# Reading an antibody interface on a HigA antidote protein

A phenylalanine sits in a loop of the target, flanked by helices rich in charged side chains. It is the landmark of this site on a HigA family addiction module antidote protein from Bacillota, of which the sequence here may be a single domain. The binder is an antibody Fv.

Target sequence: MKSNHDISAIPPETVIWEQIRMHNMKKEEFTDRMFLSKENADSLLNGKMKLTYDIALRLKHVFGNSTDFWLNLESAYRKNKSELFK

Starting design: VH: QVQLKESGPGLVAPSQSLSITCTVSGFSLTEYGVHWVRQPPGKGLEWLGVIRRYGGKAYNSALMSRVSISKDNSKSQVFLKMKSLQTDDTAMYYCARSPGTYWSDGVPMEYWGQGTSVTVSS VL: QAVVTQESALTTSPGETVTLTCRSSTGAVTTSNEANWVQEKPDHLFTGLIGGTSNRAPGVPARFSGSLIGDKAALTITGAQTEDEAIYFCALQFSITAVFGGGTKLTVL

Predicted structure:
């Protein structure tokens, strides 16, 4: 069950939380550096927000990974989720 | 009680650099960010950039190659630097406080300084 | 760079409701644009009114409200007063940057 769908579909917010922890960043500081409201940051970190190009660009500015890295995480997650509900 | 005051050179020659200092009182730069905005004579407002309480920065994309913003929290000062000034950089220059807290929406500029006039002329 | 457009001038009377609008060249204005409204009174007296589309700054009279109407951000003054005669600028966030509109001169006769 965890093979093709779960491995290729790590939720983007899981990777974001790992980056926050690795940078010793508080949630408040992440929210500020992302230029997000509290509500939008909560939505992103709880997996309730689509990781758009705009959000990917902000994540690049905060953590240094490429915009394509973040977009590919979102694309893989959405593809896996769509296949589960077919 | 909340105050922001801009201090700049007044007159700058073309091709030279501009430095403006925003001195704040009644709040801490560790709690609130500061925006820089300018208004050319007879025209509207142009956002130049922001420095956030945690030091995050963003700039007007048309100007980002020649604008930088920094601060000194202990002196309650925010600095605007612009290079390669031209006559169309003549404007009133303002600093404005953003709300402190988790809320970061880019532009609730509640309190403004009185502005400082900068003229770019030979 | 995005262009933000406002009415150049509007006229109203004391007690009337007036709505100022703020349009984006990139498409419909949404909450992600974090619309902000700033008032300029004579002698370059600037005061922030609304941020985050609808959040009034502390001390701003309740007659000022912000919203989204259709594809635009809107500032509504319900029961305009003579002291509301001013220039009103909106600003929209695009990613981590912001763009001001041209400003609306509101006359209250």
């Amino acid at each position: 069950m965890k093979s093709n769908h779960d491995i290729s579909a790590i939720p983007p917010e899981t990777v974001i939380w790992e980056q926050i922890r690795m940078h010793n960043m508080k949630k408040e500081e992440f929210t500020d550096r992302m230029f997000l409201s509290k509500e939008n940051a909560d939505s992103l970190l709880n997996g309730k927000m689509k990781l758009t190009y705009d959000i990917a660009l902000r994540l690049k500015h905060v953590f240094g990974n490429s915009t394509d890295f973040w977009l590919n995480l979102e694309s893989a997650y959405r593809k896996n989720k769509s296949e589960l509900f077919k | 009680q909340v105050q922001l005051k801009e201090s700049g050179p007044g007159l700058v020659a073309p091709s030279q650099s501009l430095s403006i200092t925003c001195t704040v009182s009644g709040f801490s730069l560790t709690e609130y960010g500061v925006h820089w905005v300018r208004q050319p004579p007879g025209k509207g407002l142009e956002w130049l950039g922001v420095i956030r309480r945690y030091g995050g920065k963003a700039y007007n994309s048309a100007l980002m190659s020649r604008v930088s913003i920094s601060k000194d929290n202990s002196k309650s000062q925010v600095f605007l630097k612009m290079k390669s000034l031209q006559t169309d950089d003549t404007a009133m220059y303002y600093c404005a406080r953003s709300p402190g807290t988790y809320w970061s929406d880019g532009v609730p500029m509640e309190y403004w300084g009185q502005g400082t006039s900068v003229t770019v002329s030979s | 760079q995005a262009v933000v457009t406002q009415e150049s001038a509007l006229t109203t009377s004391p007690g009337e409701t007036v709505t100022l609008t703020c349009r984006s060249s990139t498409g419909a204005v949404t909450t992600s644009n974090e619309a902000n409204w700033v008032q300029e009174k004579p002698d370059h007296l600037f005061t922030g009114l609304i941020g985050g589309t609808s959040n009034r700054a502390p001390g701003v009279p309740a007659r000022f409200s912000g919203s989204l109407i259709g594809d635009k951000a809107a500032l509504t003054i319900t029961g305009a007063q003579t002291e509301d005669e001013a220039i009103y600028f909106c600003a929209l966030q695009f990613s981590i940057t912001a763009v001001f509109g041209g400003g609306t001169k509101l006359t209250v006769l």

All structures and binding effects described here come from computation, and none from measurement. Binder residues carry H: or L: for the heavy or light chain, and target residues have no prefix. Numbering runs sequentially along each chain instead of following an antibody scheme. Each variant is made from, and compared with, the best design so far, called the reference.

At the start, the loop phenylalanine, Phe35, lies against H:Val50, H:Arg52, H:Ala58 and L:Ile96. CDR-H2 also covers the acidic residues Glu28, Glu29 and Asp32, while CDR-H3 reaches Ser37 and Lys38.

## CDR-L3 beside Asp54 and Arg58

L:Ser95 hydrogen-bonds to Asp54 and, through its backbone, to Arg58. What follows from changing L:Ser95 to Glu?

Prediction: The modelled interface deteriorates. The variant cannot be placed reliably on the target, so its contacts are unknown. A plausible cause is that a small hydroxyl partner for Asp54 gives way to a longer, negatively charged side chain that would repel it.

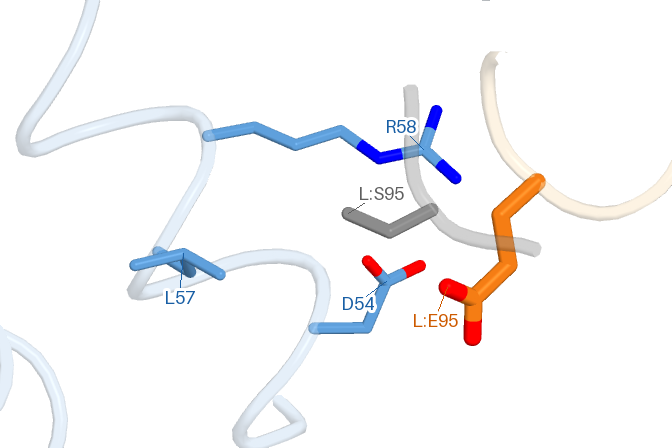
L:Ser95 to Glu near Asp54, Leu57 and Arg58, with the old side chain in gray, the new one in orange and target residues in blue. These views use one predicted model apiece and draw its polar contacts as dashes; the description keeps to bonds found in a majority of the models.

L:Gln93 forms a hydrogen bond with the backbone of Phe35. How does the site respond to changing L:Gln93 to Arg?

Prediction: The mutation is computed to be favorable, and this variant becomes the reference. Arginine keeps the bond to Phe35, although it brings a positive charge close to Arg58. Elsewhere, H:Ser104 settles against Ser37, and L:Ser95 loses its backbone bond to Arg58. Arginine may be the better donor to the loop backbone, but these mixed changes do not clearly explain the gain.

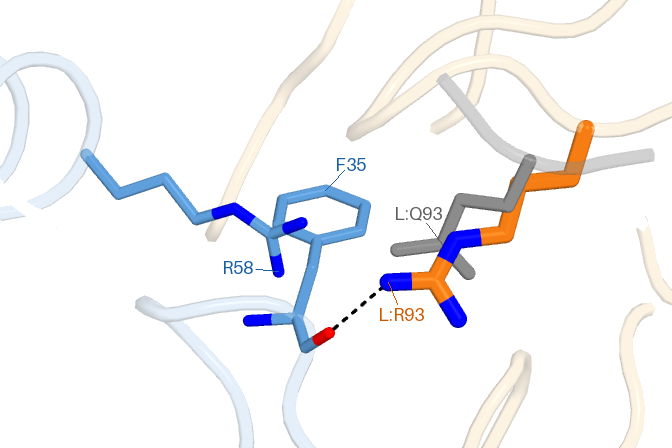
L:Gln93 to Arg, shown with Phe35 and Arg58.

## CDR-H2 along the acidic helix

H:Arg52 lies against Asp32 and Phe35, forming a salt bridge with Asp32 and a hydrogen bond to its backbone. H:Tyr54 covers Glu28, Glu29 and Asp32, and its own backbone bonds to Asp32. What if we change H:Arg52 to Gln and H:Tyr54 to Gly together?

Prediction: The modelled interface is about as good as before, and the reference stays. Glutamine retains the Phe35 contact and the bond to the Asp32 backbone, while glycine keeps only its backbone bond. H:Trp103 leaves Phe35, and H:Ser104 leaves Ser37. Either the salt bridge and ring contribute little, or one mutation offsets the other.

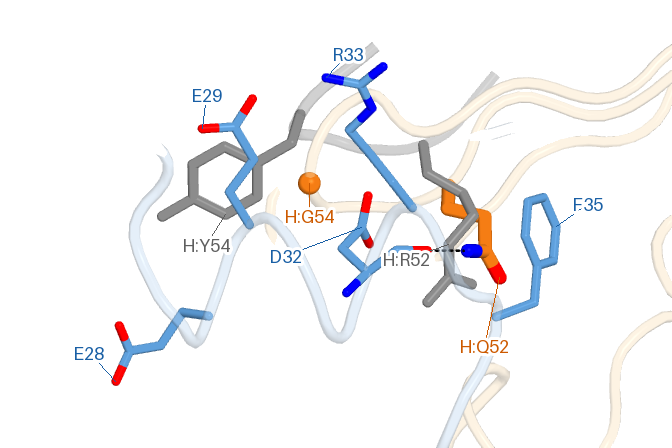
H:Arg52 to Gln and H:Tyr54 to Gly, with Glu28, Glu29, Asp32, Arg33 and Phe35.

Take the same pair, the arginine bridging to Asp32 and the tyrosine spread over the acidic helix. What about H:Arg52 to Thr with H:Tyr54 to Phe?

Prediction: The modelled interface improves, and both mutations are carried forward. Threonine hydrogen-bonds to Asp32 while touching both it and Phe35. Phenylalanine preserves the ring's packing and the backbone bond, and H:Arg53 recovers a salt bridge with Glu28 that it had at the start. A compact polar residue near an aromatic ring may fit this helix well, though neither mutation can be credited alone.

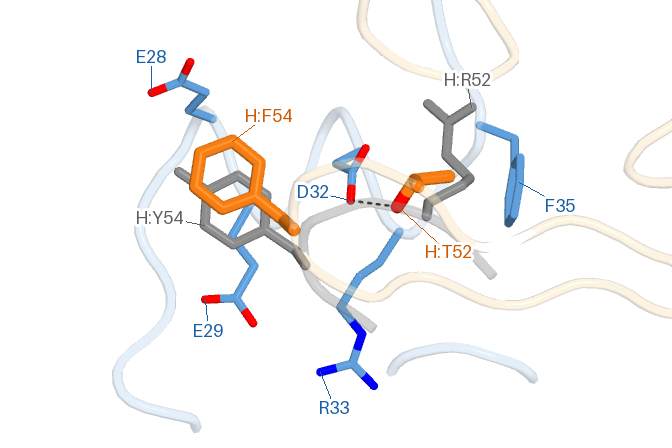
H:Arg52 to Thr and H:Tyr54 to Phe beside Glu28, Glu29, Asp32, Arg33 and Phe35.

H:Gly56 only grazes Asp32 and Phe35. What does adding a methyl group, H:Gly56 to Ala, do?

Prediction: It is expected to help, and alanine joins the reference. The new residue rests on Arg33 and Phe35, and the backbone of H:Phe54 gains a hydrogen bond to Arg33. The methyl probably fills a small gap, and it may also steady the loop, since alanine is less flexible than glycine.

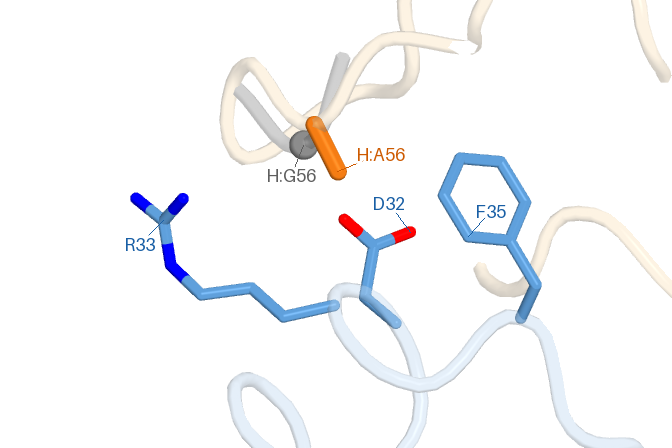
H:Gly56 to Ala, shown with Asp32, Arg33 and Phe35.

H:Arg53 makes a salt bridge with Glu28. How does a hydrophobic replacement, H:Arg53 to Leu, fare?

Prediction: The change is computed to be unfavorable, so arginine stays. Leucine leans on Asp32, but the pairing with Glu28 is gone. Nonpolar contact seems a poor exchange for a complementary charge on this acidic surface.

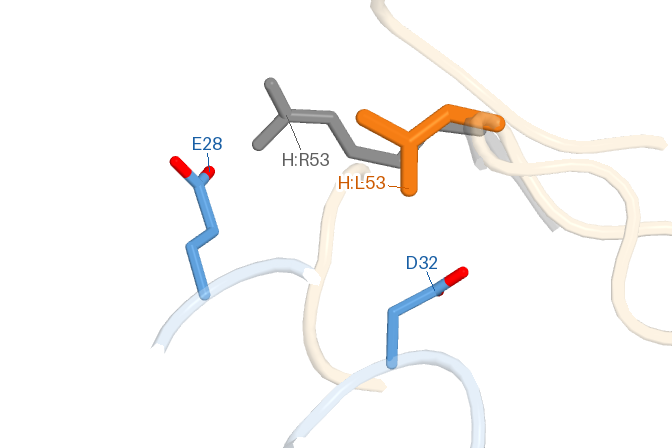
H:Arg53 to Leu near Glu28 and Asp32.

## CDR-H3 and CDR-H2 around Asp32

H:Thr101 makes only glancing contact with Asp32. What do you expect from H:Thr101 to Lys?

Prediction: The modelled interface improves, making this variant the reference. Lysine also scarcely reaches Asp32, although H:Ser104 is now back against Ser37. Extra positive charge near the acidic helix could contribute at a distance, but the lysine's direct contacts do not account for the result.

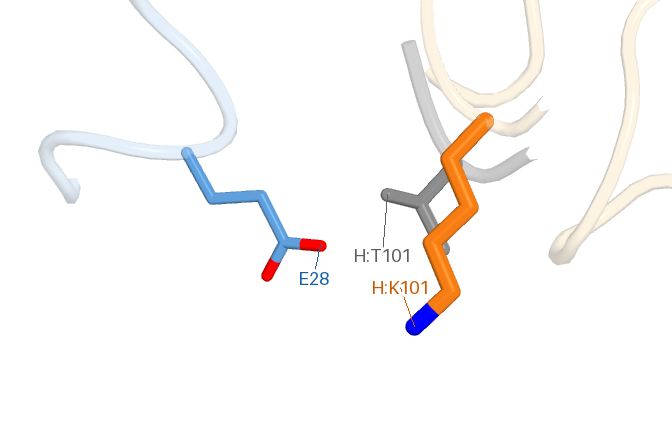
H:Thr101 to Lys, shown with Glu28.

H:Thr52 hydrogen-bonds to Asp32 and touches Phe35, while H:Arg53 lies against Glu28 and pairs with its charge. What happens with H:Thr52 to Val plus H:Arg53 to Tyr?

Prediction: Together they are expected to hurt greatly, and neither is kept. No trustworthy arrangement of the complex emerges. Valine has threonine's shape without its hydroxyl, and tyrosine lacks arginine's charge, so the variant may lose its polar hold on both Asp32 and Glu28. Their separate shares are unknown.

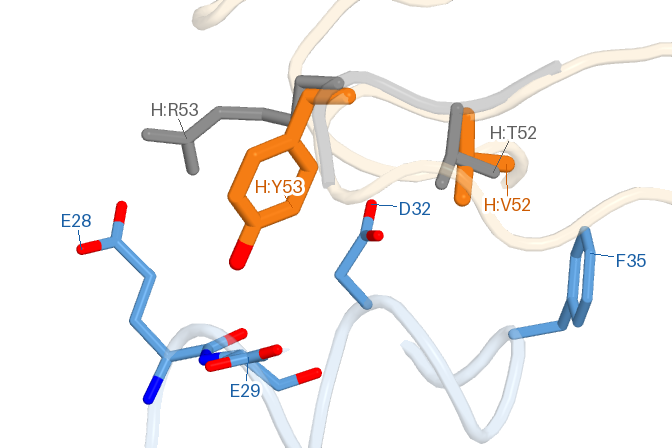
H:Thr52 to Val and H:Arg53 to Tyr, with the variant laid onto the earlier design's pose beside Glu28, Glu29, Asp32 and Phe35.

H:Ala56 sits against Phe35 and the positively charged Arg33. What is the effect of H:Ala56 to Asp?

Prediction: The modelled interface deteriorates sharply, and alanine remains. Aspartate keeps the packing and adds a salt bridge with Arg33 and a hydrogen bond to His61, but the binder shifts. H:Arg53 gains a bridge to Asp32, while H:Thr52 and the H:Phe54 backbone lose their hold on that residue. The new polar contacts apparently cost more in overall fit than they return.

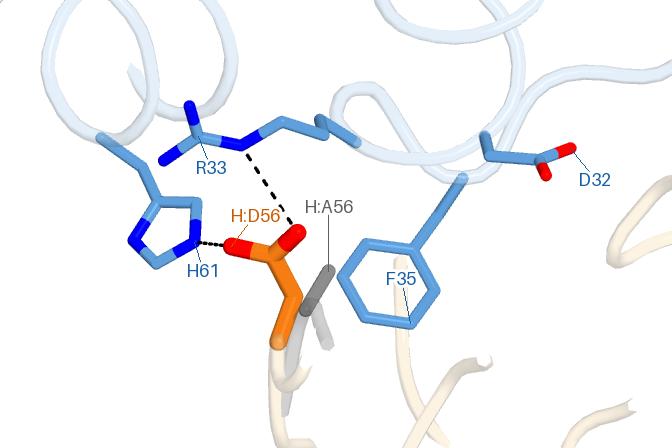
H:Ala56 to Asp among Asp32, Arg33, Phe35 and His61.

H:Phe54 covers Glu28, Glu29 and Asp32, and H:Ser104 touches Ser37. Where does combining H:Phe54 to Tyr with H:Ser104 to Asp lead?

Prediction: The pair is computed to be unfavorable and is set aside. Both positions keep their contacts and add a hydrogen bond, tyrosine to Glu28 and aspartate to the Ser37 backbone. The contacts therefore do not explain the decline. Stripping water from these polar groups may cost more than the bonds repay, and either mutation could be responsible.

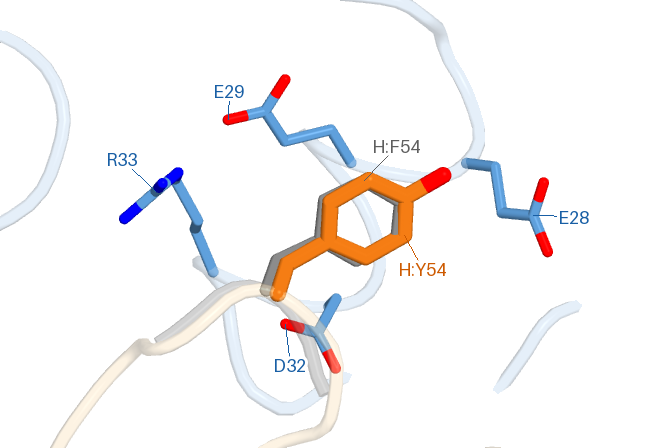
H:Phe54 to Tyr beside Glu28, Glu29, Asp32 and Arg33.

H:Thr52 is tucked against Asp32 and Phe35, and the ring of H:Phe54 lies along the acidic helix. Suppose the ring changes position, through H:Thr52 to Phe and H:Phe54 to Leu. What then?

Prediction: This variant is computed to be highly unfavorable, and the reference stands. Its placement on the target is too uncertain to read contacts from. A rigid ring at H:52 may crowd the site while removing the bond to Asp32, and leucine may cover the helix less well.

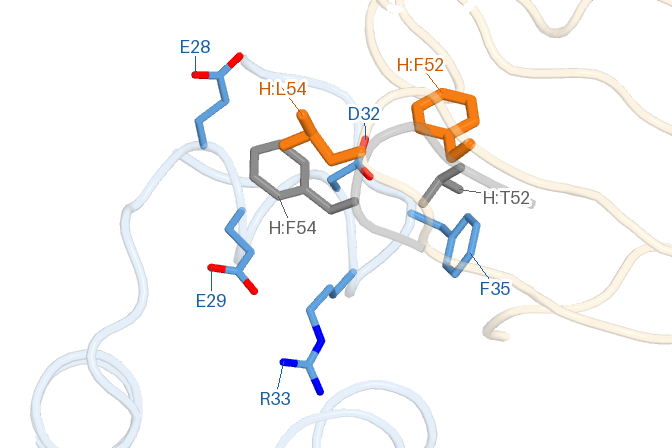
H:Thr52 to Phe and H:Phe54 to Leu, with Glu28, Glu29, Asp32, Arg33 and Phe35.

## Heavy-chain contacts from Glu28 to Phe35

In the reference, H:Tyr102 rests on Glu28 and Thr31. How does a positive charge do here, with H:Tyr102 to Arg?

Prediction: The mutation is expected to hurt badly, so tyrosine is retained. Arginine finds no stable contact with the target, although H:Val50 gains one with Phe35. The ring's packing probably matters, and a nearby acid does not guarantee a salt bridge to replace it.

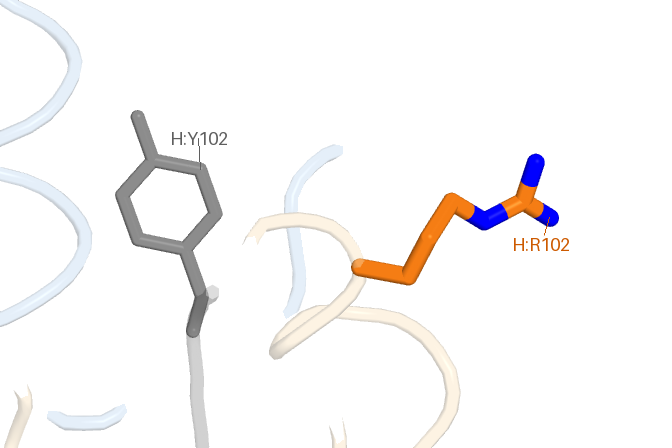
H:Tyr102 to Arg, with the old binder laid onto the new pose and no target residue close enough to draw.

H:Ala58 touches Phe35. What comes of changing H:Ala58 to Pro?

Prediction: The modelled interface deteriorates steeply, and proline is not adopted. It still touches Phe35, while H:Arg53 loses its packing against Glu28. That small change hardly explains so large an effect. Proline restricts the backbone and removes an amide hydrogen, which may strain CDR-H2.

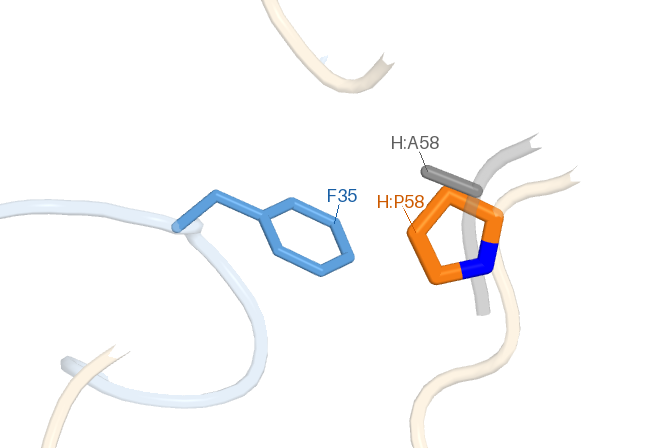
H:Ala58 to Pro next to Phe35.

H:Thr52 contacts Phe35 and offers its hydroxyl to the negatively charged Asp32. What would H:Thr52 to Lys do?

Prediction: Lysine is computed to be strongly unfavorable, and threonine stays. The new side chain touches both residues and trades the hydrogen bond for a salt bridge with Asp32. Arginine made such a bridge too, in a design that the threonine-containing variant surpassed. This suggests that compact fit matters more here than opposite charge.

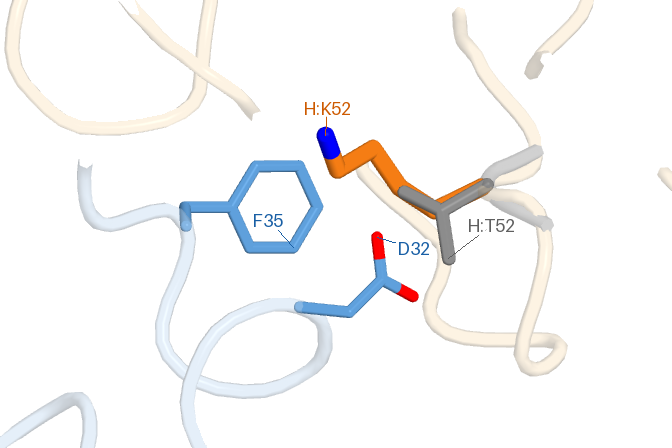
H:Thr52 to Lys, shown with Asp32 and Phe35.

H:Arg53 packs against Glu28 and forms a salt bridge with it. What if it is shortened, H:Arg53 to Ala?

Prediction: The shortening is expected to hurt, and the reference is unchanged. Alanine just brushes Asp32, while H:Lys101 takes up packing and a salt bridge with Glu28. That substitute appears incomplete. As with leucine, the result points to a preference for arginine's reach and charge at H:53.

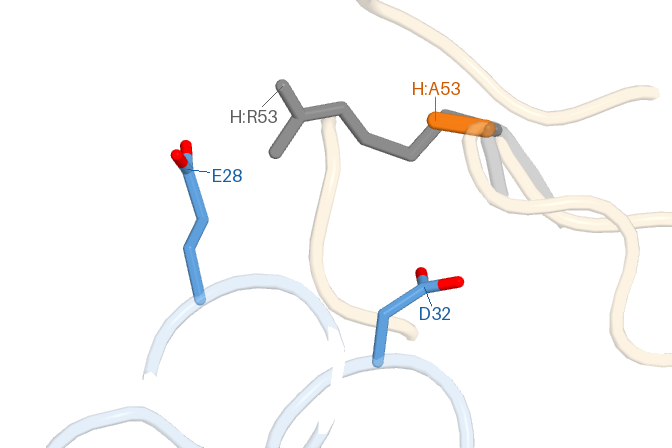
H:Arg53 to Ala near Glu28 and Asp32.

## The whole interface

The best design overall carries L:Gln93 to Arg, H:Arg52 to Thr, H:Tyr54 to Phe, H:Gly56 to Ala and H:Thr101 to Lys. Its modelled interface is greatly improved over the start and is predicted with moderate confidence.

Final design: VH: QVQLKESGPGLVAPSQSLSITCTVSGFSLTEYGVHWVRQPPGKGLEWLGVITRFGAKAYNSALMSRVSISKDNSKSQVFLKMKSLQTDDTAMYYCARSPGKYWSDGVPMEYWGQGTSVTVSS VL: QAVVTQESALTTSPGETVTLTCRSSTGAVTTSNEANWVQEKPDHLFTGLIGGTSNRAPGVPARFSGSLIGDKAALTITGAQTEDEAIYFCALRFSITAVFGGGTKLTVL

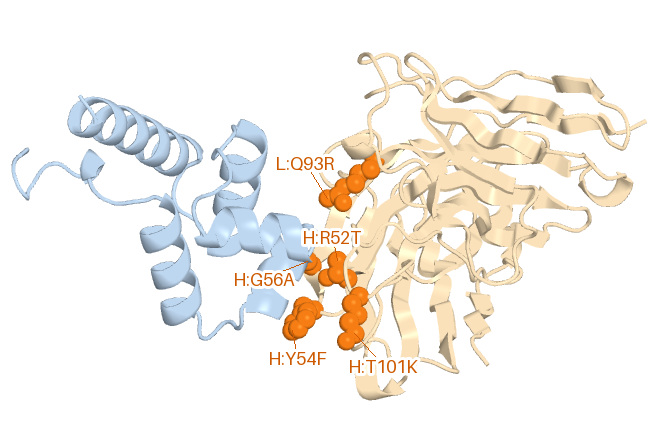
The final complex, with the target in pale blue, the binder in pale orange and side chains that differ from the start as orange spheres.

So what does this target want from a binder? Around Phe35, the predictions favor a nonpolar enclosure, with small H:Ala56 and H:Ala58 alongside larger H:Trp103 and L:Ile96. They also favor L:Arg93 bonding to the loop backbone and the small hydroxyl of L:Ser95 facing Asp54.

Along the acidic helix, they favor a compact hydrogen-bond donor, H:Thr52, at Asp32 and a long cation, H:Arg53, at Glu28. Aromatic cover comes from H:Tyr102 and H:Phe54, though the latter is never tested alone. H:Lys101 is favored despite little direct contact.

The predictions argue against acids at L:95 and H:56, proline at H:58, lysine and possibly other large side chains at H:52, and giving up the charge at H:53 or the ring at H:102. An added salt bridge or hydrogen bond is no assurance of better predicted binding, so judge each by how its side chain fits the surrounding interface.